The target is a putative response regulator from Desulfuromonadia.

Target sequence: MAGTEEITMLLVEDNPDEEFLTRRVLKKFPALSRIDVVKDGVEALRYLTVAENRVPPRFVLLDLKLPRVDGVDVLREMRKREETRDIPVVVLTSSDHERDMEACGKLGAAHFLQKPLDAGRMSEVLNRLGIPARSA

Starting minibinder sequence: SESEKIVKTLAELFLIFDNGAKDKKQLRKKADEFSKLVKKYYSDEELKNFAGKKIKAKKKNGKIVTYSFSFKNGKLKLTKVEVQ

Modelled complex:
Amino acid sequence: MAGTEEITMLLVEDNPDEEFLTRRVLKKFPALSRIDVVKDGVEALRYLTVAENRVPPRFVLLDLKLPRVDGVDVLREMRKREETRDIPVVVLTSSDHERDMEACGKLGAAHFLQKPLDAGRMSEVLNRLGIPARSA
Amino acid sequence: SESEKIVKTLAELFLIFDNGAKDKKQLRKKADEFSKLVKKYYSDEELKNFAGKKIKAKKKNGKIVTYSFSFKNGKLKLTKVEVQ
Repeated sequence: MAGTEEITMLLVEDNPDEEFLTRRVLKKFPALSRIDVVKDGVEALRYLTVAENRVPPRFVLLDLKLPRVDGVDVLREMRKREETRDIPVVVLTSSDHERDMEACGKLGAAHFLQKPLDAGRMSEVLNRLGIPARSA
Repeated sequence: SESEKIVKTLAELFLIFDNGAKDKKQLRKKADEFSKLVKKYYSDEELKNFAGKKIKAKKKNGKIVTYSFSFKNGKLKLTKVEVQ
């Protein structure tokens, strides 16, 4: 055992090509020892609320445009529940629509990133979250 | 079918909202929140079809709970809860 904290993050992304690209950047950060992925807003809510005995993810990387339930509504539901209201949410989006960004800001999104995920910007976010951000 | 997939999705989503309800009052509140959310994503026809189905869940205590909704006046409402 290395004696270091195991950090699980949740990636919410419905597009397999975007998931692949995002995972490739995230894997450059060894501190992210587990990257769980869900494919839509309903799966995200299940992961966050129903998963038995699971330790909450250290943060969520959240695409806003999701099938079934959009990311803004996922974030809104997270803030309503004691077990999820304090989980940091980093929005990863292909859009700069001010209405969506304003809504997420009011709901306490910690950071906003544009697709495609940039390793340098991801490093900055990890540092702000207090997560070791040295890439491999 | 597409219709069956939508009913299954709505049932799954409701059960996510029900998770954590501690009493009848909180369950009613959660059901109202669920109803408000799904009105944003599903048509009246889809919600009416969902309301025609029963939703069953096995709770941690082993009890089976059956939920029934109605769809009237454009509103989806939880109308019956049966515990087995």

All structures and outcomes described here were computed from models of the binding interface, not measured.

## Step 1: Position 19

The substitution of N to Q at position 19, in a binder loop, left predicted affinity essentially unchanged. N19 had formed a hydrogen bond to the backbone of target T49. Glutamine offers the same amide on a longer arm, and it only grazed target T49 and V50. Losing the hydrogen bond at no evident cost suggested that it had contributed little. The starting design remained the incumbent.

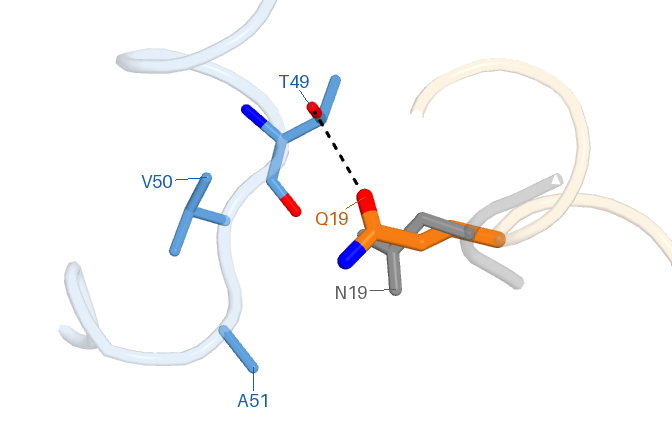
N to Q at position 19 beside target T49, V50 and A51, with the old side chain in gray, the new in orange and target residues in blue. These views use one predicted model apiece and draw its polar contacts as dashes; some don't hold up in repeat predictions, and the text doesn't count them.

## Step 2: Positions 33 and 41

Two substitutions in the binder's second helix, E to Q at position 33 and Y to N at position 41, were together predicted to weaken binding greatly. E33 had lain near the similarly charged target E77. Y41 had rested against target R68, V69 and D73, with hydrogen bonds to D73 and the backbone of D70.

The model could not place the variant reliably. Asparagine has neither the reach nor the broad ring of tyrosine, making position 41 the likelier cause, although neither substitution was tested alone. Both were discarded.

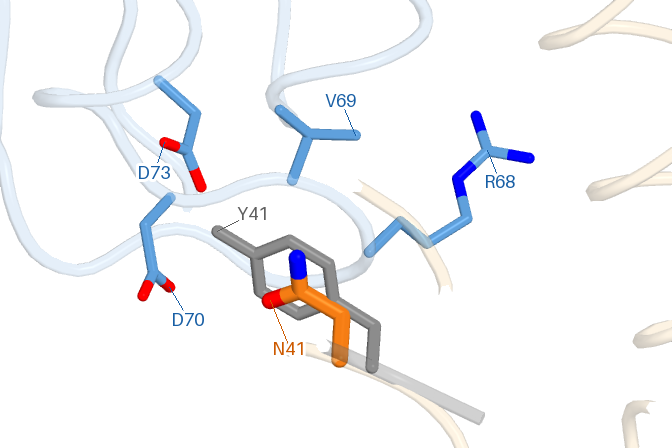
Y to N at position 41, with target R68, V69, D70 and D73.

## Step 3: Position 60

With K to R at position 60, in a binder loop, predicted affinity held level. The lysine had only brushed target E52, and the arginine made no lasting contact with the target. Exchanging positive side chains so far out on the periphery apparently mattered little, and K60 stayed.

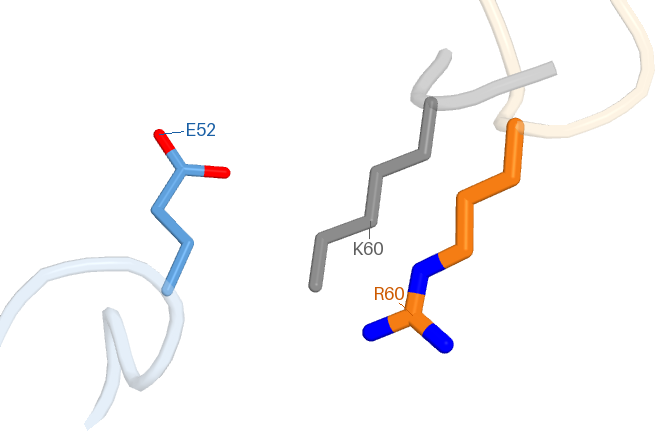
K to R at position 60, near target E52.

## Step 4: Positions 16 and 19

Combining I to W at position 16 with N to Y at position 19 was computed to be unfavorable. I16, in the binder's first helix, had nestled against target L45 and R46, while N19 had bonded to the backbone of target T49. The variant had no dependable modelled placement. Two large aromatic side chains may have crowded this region, but their effects could not be separated, and the incumbent stood.

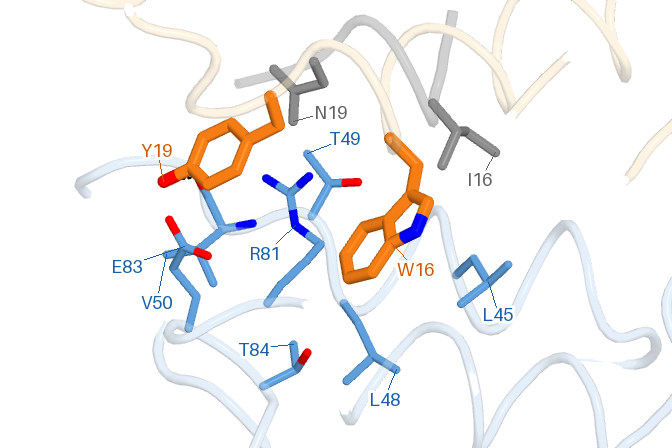
I to W at position 16 and N to Y at position 19, with target residues including L45, T49, V50 and R81.

## Step 5: Position 13

Changing L to N at position 13 made the design far less likely to bind, by the model. This leucine in the binder's first helix had touched target V42, L45 and V69 only lightly, yet without it the arrangement of the complex became uncertain. Those neighbors are all hydrophobic and offer an amide no side-chain hydrogen bonds. Asparagine also favors helices less than leucine does, so the binder's own structure may have suffered. L13 was retained.

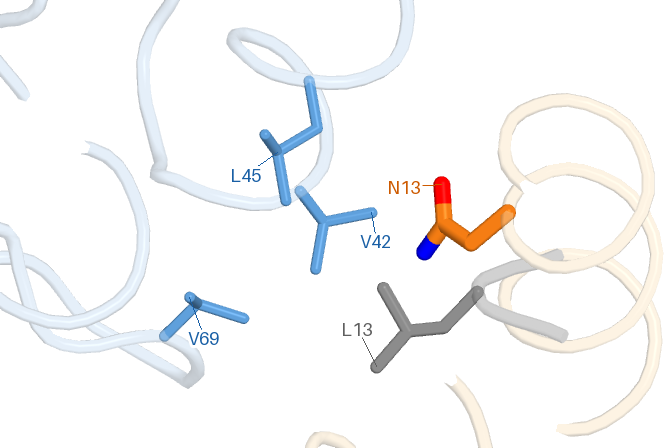
L to N at position 13, facing target V42, L45 and V69.

## Step 6: Position 19

Predicted affinity rose sharply with N to H at position 19. In place of the hydrogen bond to the backbone of target T49, the histidine lay against T49 and V50, and binder L13 gained firmer contact with target V69. A flat ring plausibly covered these small side chains better than either amide had. This variant became the incumbent.

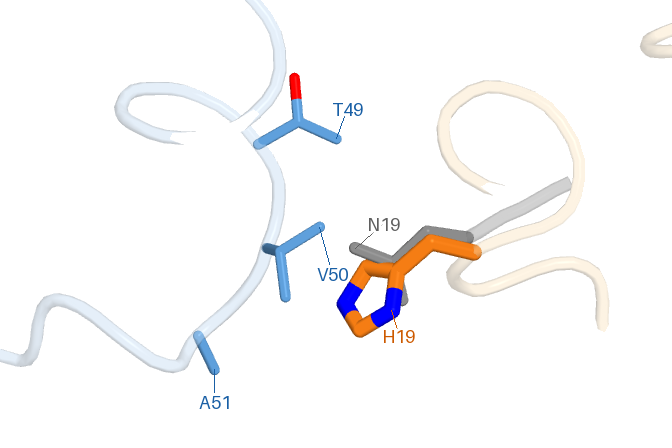
N to H at position 19, with target T49, V50 and A51.

## Step 7: Position 13

The substitution of L to I at position 13 was computed to be about neutral. The incumbent's leucine contacted target V42 and V69, whereas isoleucine kept only V42, and binder H19 lost its contact with target T49. Taken with step 5, this suggested that hydrophobic character mattered more here than exact shape. With nothing gained, leucine stayed.

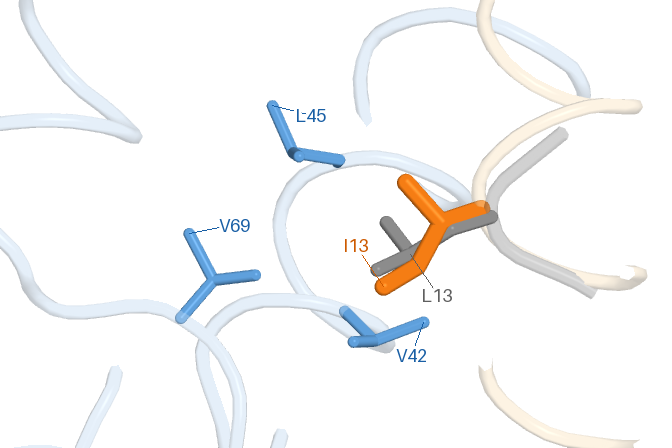
L to I at position 13, beside target V42, L45 and V69.

## Step 8: Position 16

Replacing I to L at position 16 was predicted to weaken binding severely. Both side chains contacted target L45, R46 and T49, and the leucine variant added a backbone hydrogen bond to target R81. Elsewhere, binder T9 gained contact with target V42 and binder Y41 with target D70. However, binder E12 lost target V42 and its salt bridge to R68, and binder L13 lost target V69.

Moving the branch point of the side chain may have shifted how the first helix sat, though the contacts did not clearly explain so large a penalty. I16 was kept.

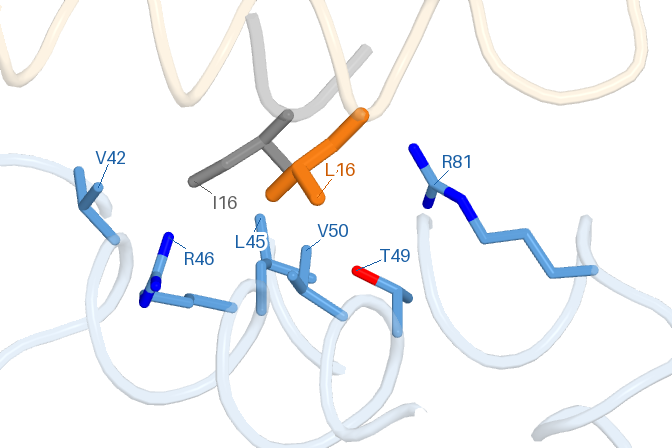
I to L at position 16, with target residues including L45, R46, T49 and R81.

## Step 9: Position 12

Predicted affinity fell with E to D at position 12, in the binder's first helix. Glutamate had touched target V42 and formed salt bridges with target R46 and R68. The shorter aspartate engaged only R46, through close contact and a salt bridge. Binder L13, H19 and Y41 also lost packing against target V69, T49 and D73, respectively. Since the charge was unchanged, reduced reach and this wider loosening were plausible causes. The incumbent was unchanged.

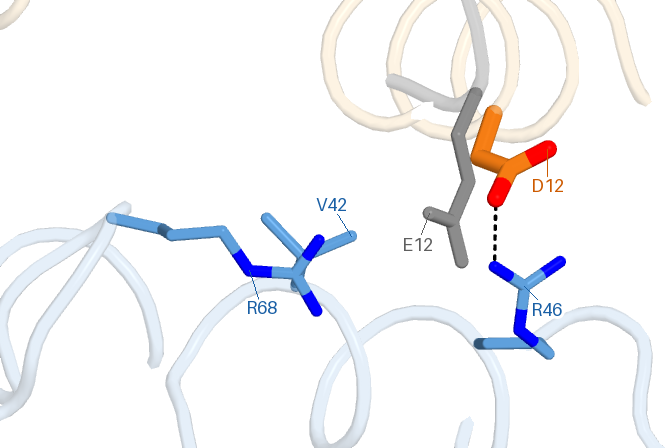
E to D at position 12, with target V42, R46 and R68.

## Step 10: Positions 12 and 40

Pairing E to D at position 12 with K to E at position 40 was computed to be highly unfavorable. Besides shortening the side chain that bridged target R46 and R68, this reversed a charge in the binder's second helix. K40 had formed a salt bridge with target D73, despite lying near the positive R76.

No reliable complex emerged. The loss exceeded that from D12 alone, suggesting that an acid near target D73 did further harm, at least in this combination. Neither substitution was adopted.

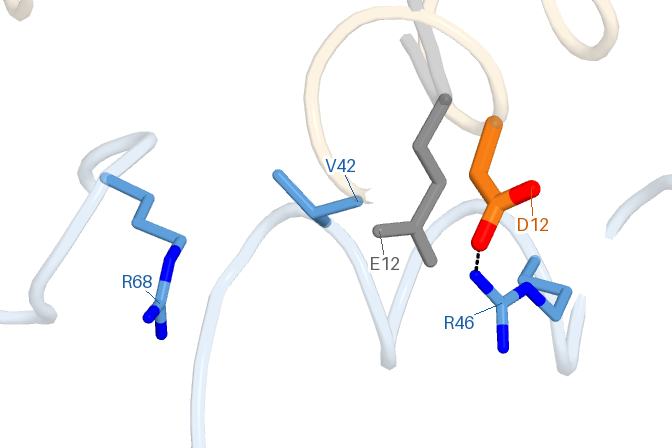
E to D at position 12, one of the paired substitutions, near target V42, R46 and R68.

## Step 11: Position 19

With H to S at position 19, the design was less likely to bind, by the model. Serine gave up the ring's contacts with target T49 and V50 and merely skimmed target R81. Binder I16 gained a backbone hydrogen bond to R81 and binder Y41 a contact with target D70, while binder L13 lost target V69. Serine was probably too small to cover the same surface, and histidine was retained.

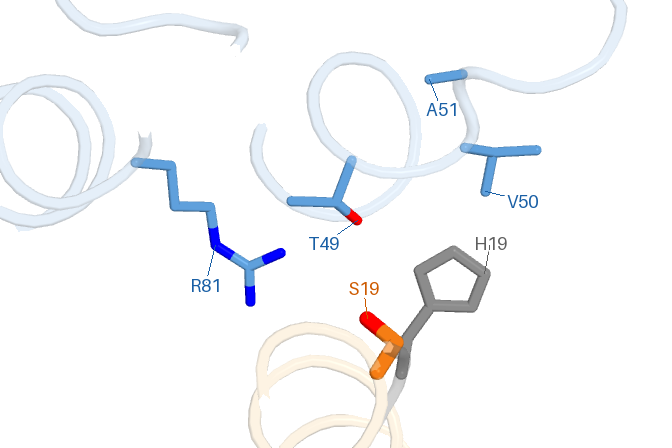
H to S at position 19, with target T49, V50, A51 and R81.

## Step 12: Positions 12 and 37

Predicted affinity dropped steeply when E to M at position 12 was combined with L to V at position 37. Methionine could not reproduce the salt bridges from E12 to target R46 and R68. In the binder's second helix, L37 had leaned against target D73, and valine is shorter and less suited to a helix. The model found no trustworthy placement, and either substitution could have been responsible. Both were dropped.

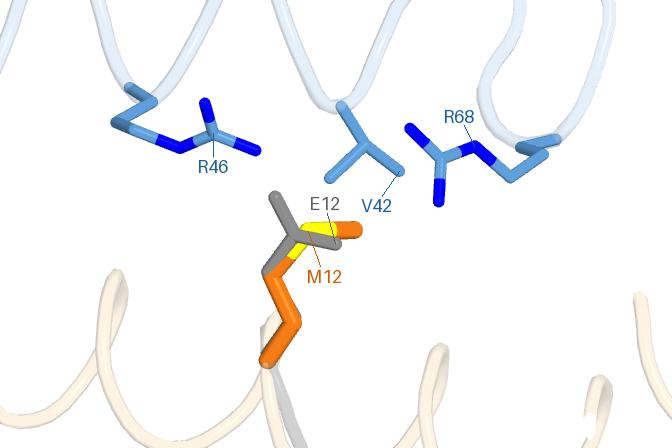
E to M at position 12, with the variant overlaid on the earlier design's pose beside target V42, R46 and R68.

## Step 13: Position 12

The substitution of E to K at position 12 made no appreciable difference to predicted affinity. Lysine surrendered the contacts with target V42, R46 and R68 but formed a salt bridge with target E43. Binder T9 moved from target R68 to V42, binder L13 lost target V69, and binder Y41 gained a backbone hydrogen bond to R68 and a hydrogen bond to target D70.

With both acidic and basic partners nearby, this position could apparently accommodate a long side chain of either charge. E12 stayed in the incumbent.

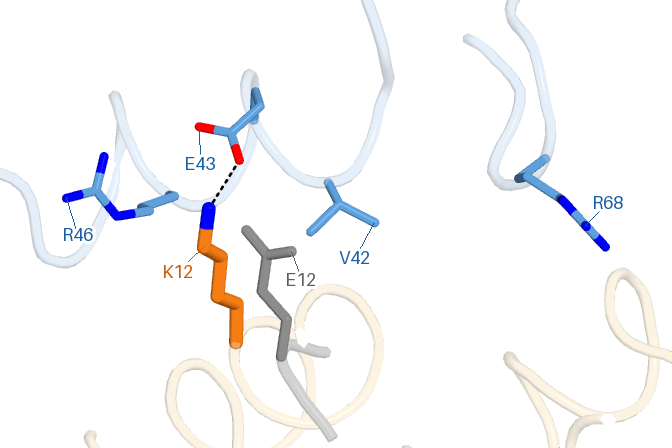
E to K at position 12, among target V42, E43, R46 and R68.

## Step 14: Position 9

Changing T to D at position 9, in the binder's first helix, was predicted to strengthen binding. Threonine had lain against target R68 and hydrogen bonded to it. Aspartate instead contacted target V42 and sat near the similarly charged target D40, hardly an obvious improvement.

Binder Y41, meanwhile, gained a backbone hydrogen bond to R68, along with a hydrogen bond and closer packing to target D70. Binder E12 lost target V42 and R68, and binder L13 lost target V69. The rearrangement around Y41 may have helped, but a similar one in step 13 had brought no net gain, so the explanation remained incomplete. The D9 variant became the incumbent.

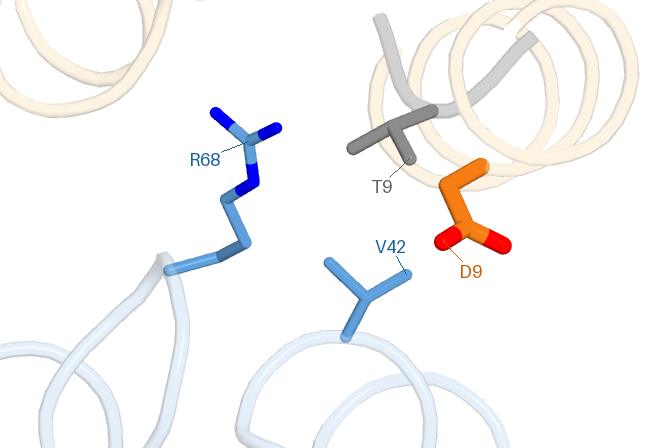
T to D at position 9, with target V42 and R68.

## Step 15: Position 17

The substitution of F to M at position 17, in the binder's first helix, was computed to be strongly unfavorable. Both residues lay against target E77. The variant even added a backbone hydrogen bond from binder I16 to target R81, a contact between binder H19 and R81, and a salt bridge from binder E33 to target K80. The contacts therefore did not explain the result. A rigid ring may have filled the space or supported the binder's fold better than a flexible chain. F17 was kept.

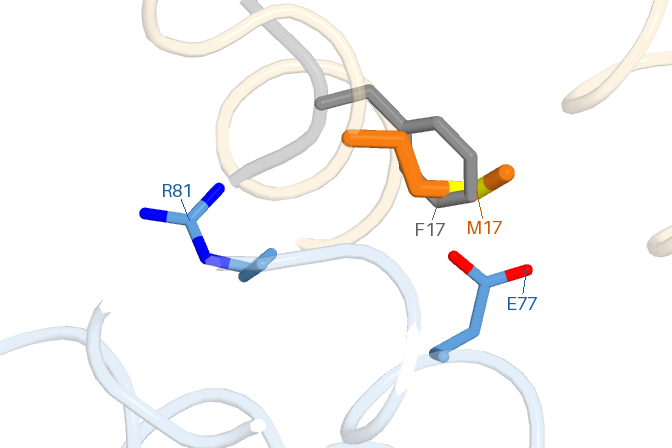
F to M at position 17, near target E77 and R81.

## Step 16: Positions 19 and 57

Together, H to P at position 19 and A to V at position 57 made the design much less likely to bind, by the model. In this incumbent, H19 only grazed target E83, and proline made no persistent contact. Position 57, in the binder's first strand, stayed clear of the target with either residue. Binder K60 gained packing and a salt bridge with target E52, but target R68 lost its backbone hydrogen bond with binder Y41 and its salt bridge with binder E46.

Proline could have distorted the loop, or valine could have disturbed the fold. The pair was set aside.

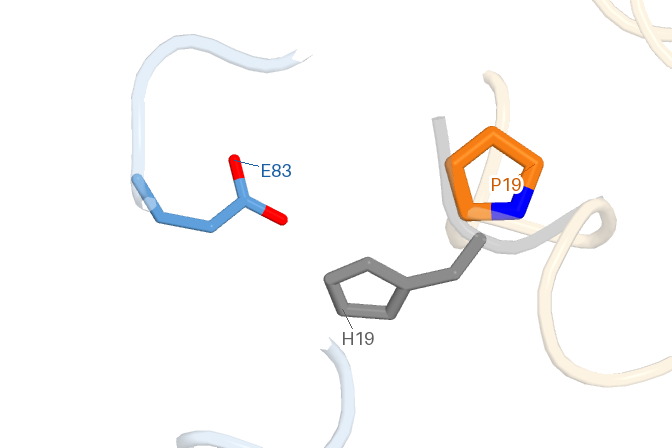
H to P at position 19, near target E83.

## Step 17: Positions 12 and 37

Predicted affinity rose when E to D at position 12 was combined with L to F at position 37. E12 had by now been only lightly touching target R46, whereas D12 lay against it and formed a salt bridge. Phenylalanine extended the contact at position 37 from target D73 to V69 and E77 as well. Binder D9 also gained a salt bridge to R46, although binder K8 came near that positive charge and binder Y41 lost packing against target D70.

The broader ring and the acids gathered around R46 were both plausible contributors. D12 had been unfavorable in step 9, but that was before D9 was present, so neither substitution could be credited alone. Both were carried forward.

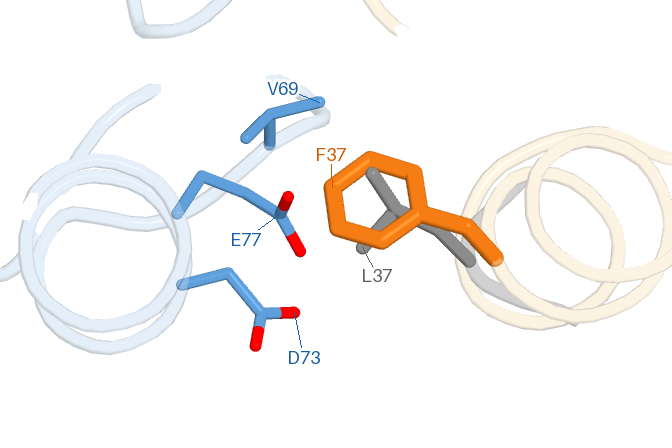
L to F at position 37, with target V69, D73 and E77.

## The resulting design

The best design overall carried T to D at position 9, E to D at position 12, N to H at position 19 and L to F at position 37. Its predicted affinity was far above that of the starting design, and its interface was modelled with confidence.

Final sequence: SESEKIVKDLADLFLIFDHGAKDKKQLRKKADEFSKFVKKYYSDEELKNFAGKKIKAKKKNGKIVTYSFSFKNGKLKLTKVEVQ

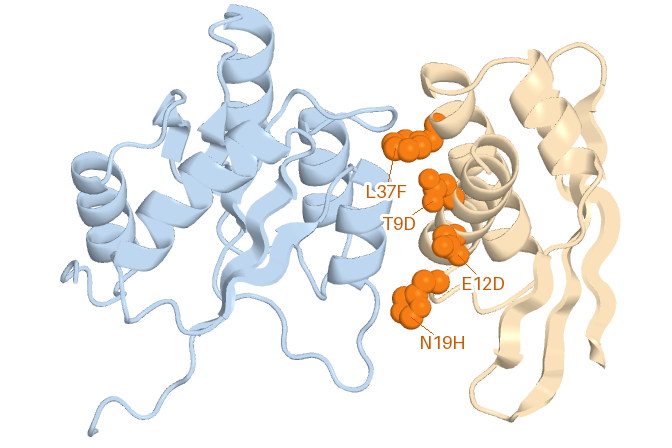
The whole final complex, with the target in pale blue, the binder in pale orange and the side chains that differ from the start as orange spheres.

## What the target wants from a binder

The predictions favored a hydrophobic face on the binder's first helix: leucine or isoleucine at position 13 against target V42, isoleucine at 16 against target L45, R46 and T49, and phenylalanine at 17 against target E77. Histidine was the preferred residue at loop position 19, although its contacts varied between designs. Aspartates at 9 and 12 paired with target R46, with the one at 12 favored only alongside D9 and F37.

On the second helix, the favored design placed a broad aromatic ring at 37 across target V69, D73 and E77, and a lysine at 40 opposite D73. Tyrosine at 41 supplied both packing and hydrogen bonds around target R68, V69, D70 and D73. At the margins, binder K5 and E46 formed salt bridges with target D40 and R68, respectively, though neither was varied.

The predictions argued against a polar amide at 13, serine at 19, and even the seemingly mild choices of leucine at 16 and methionine at 17. Tryptophan at 16, proline at 19, valine at 37, an acid at 40 and asparagine at 41 also warranted caution, but each had been tested only alongside another substitution.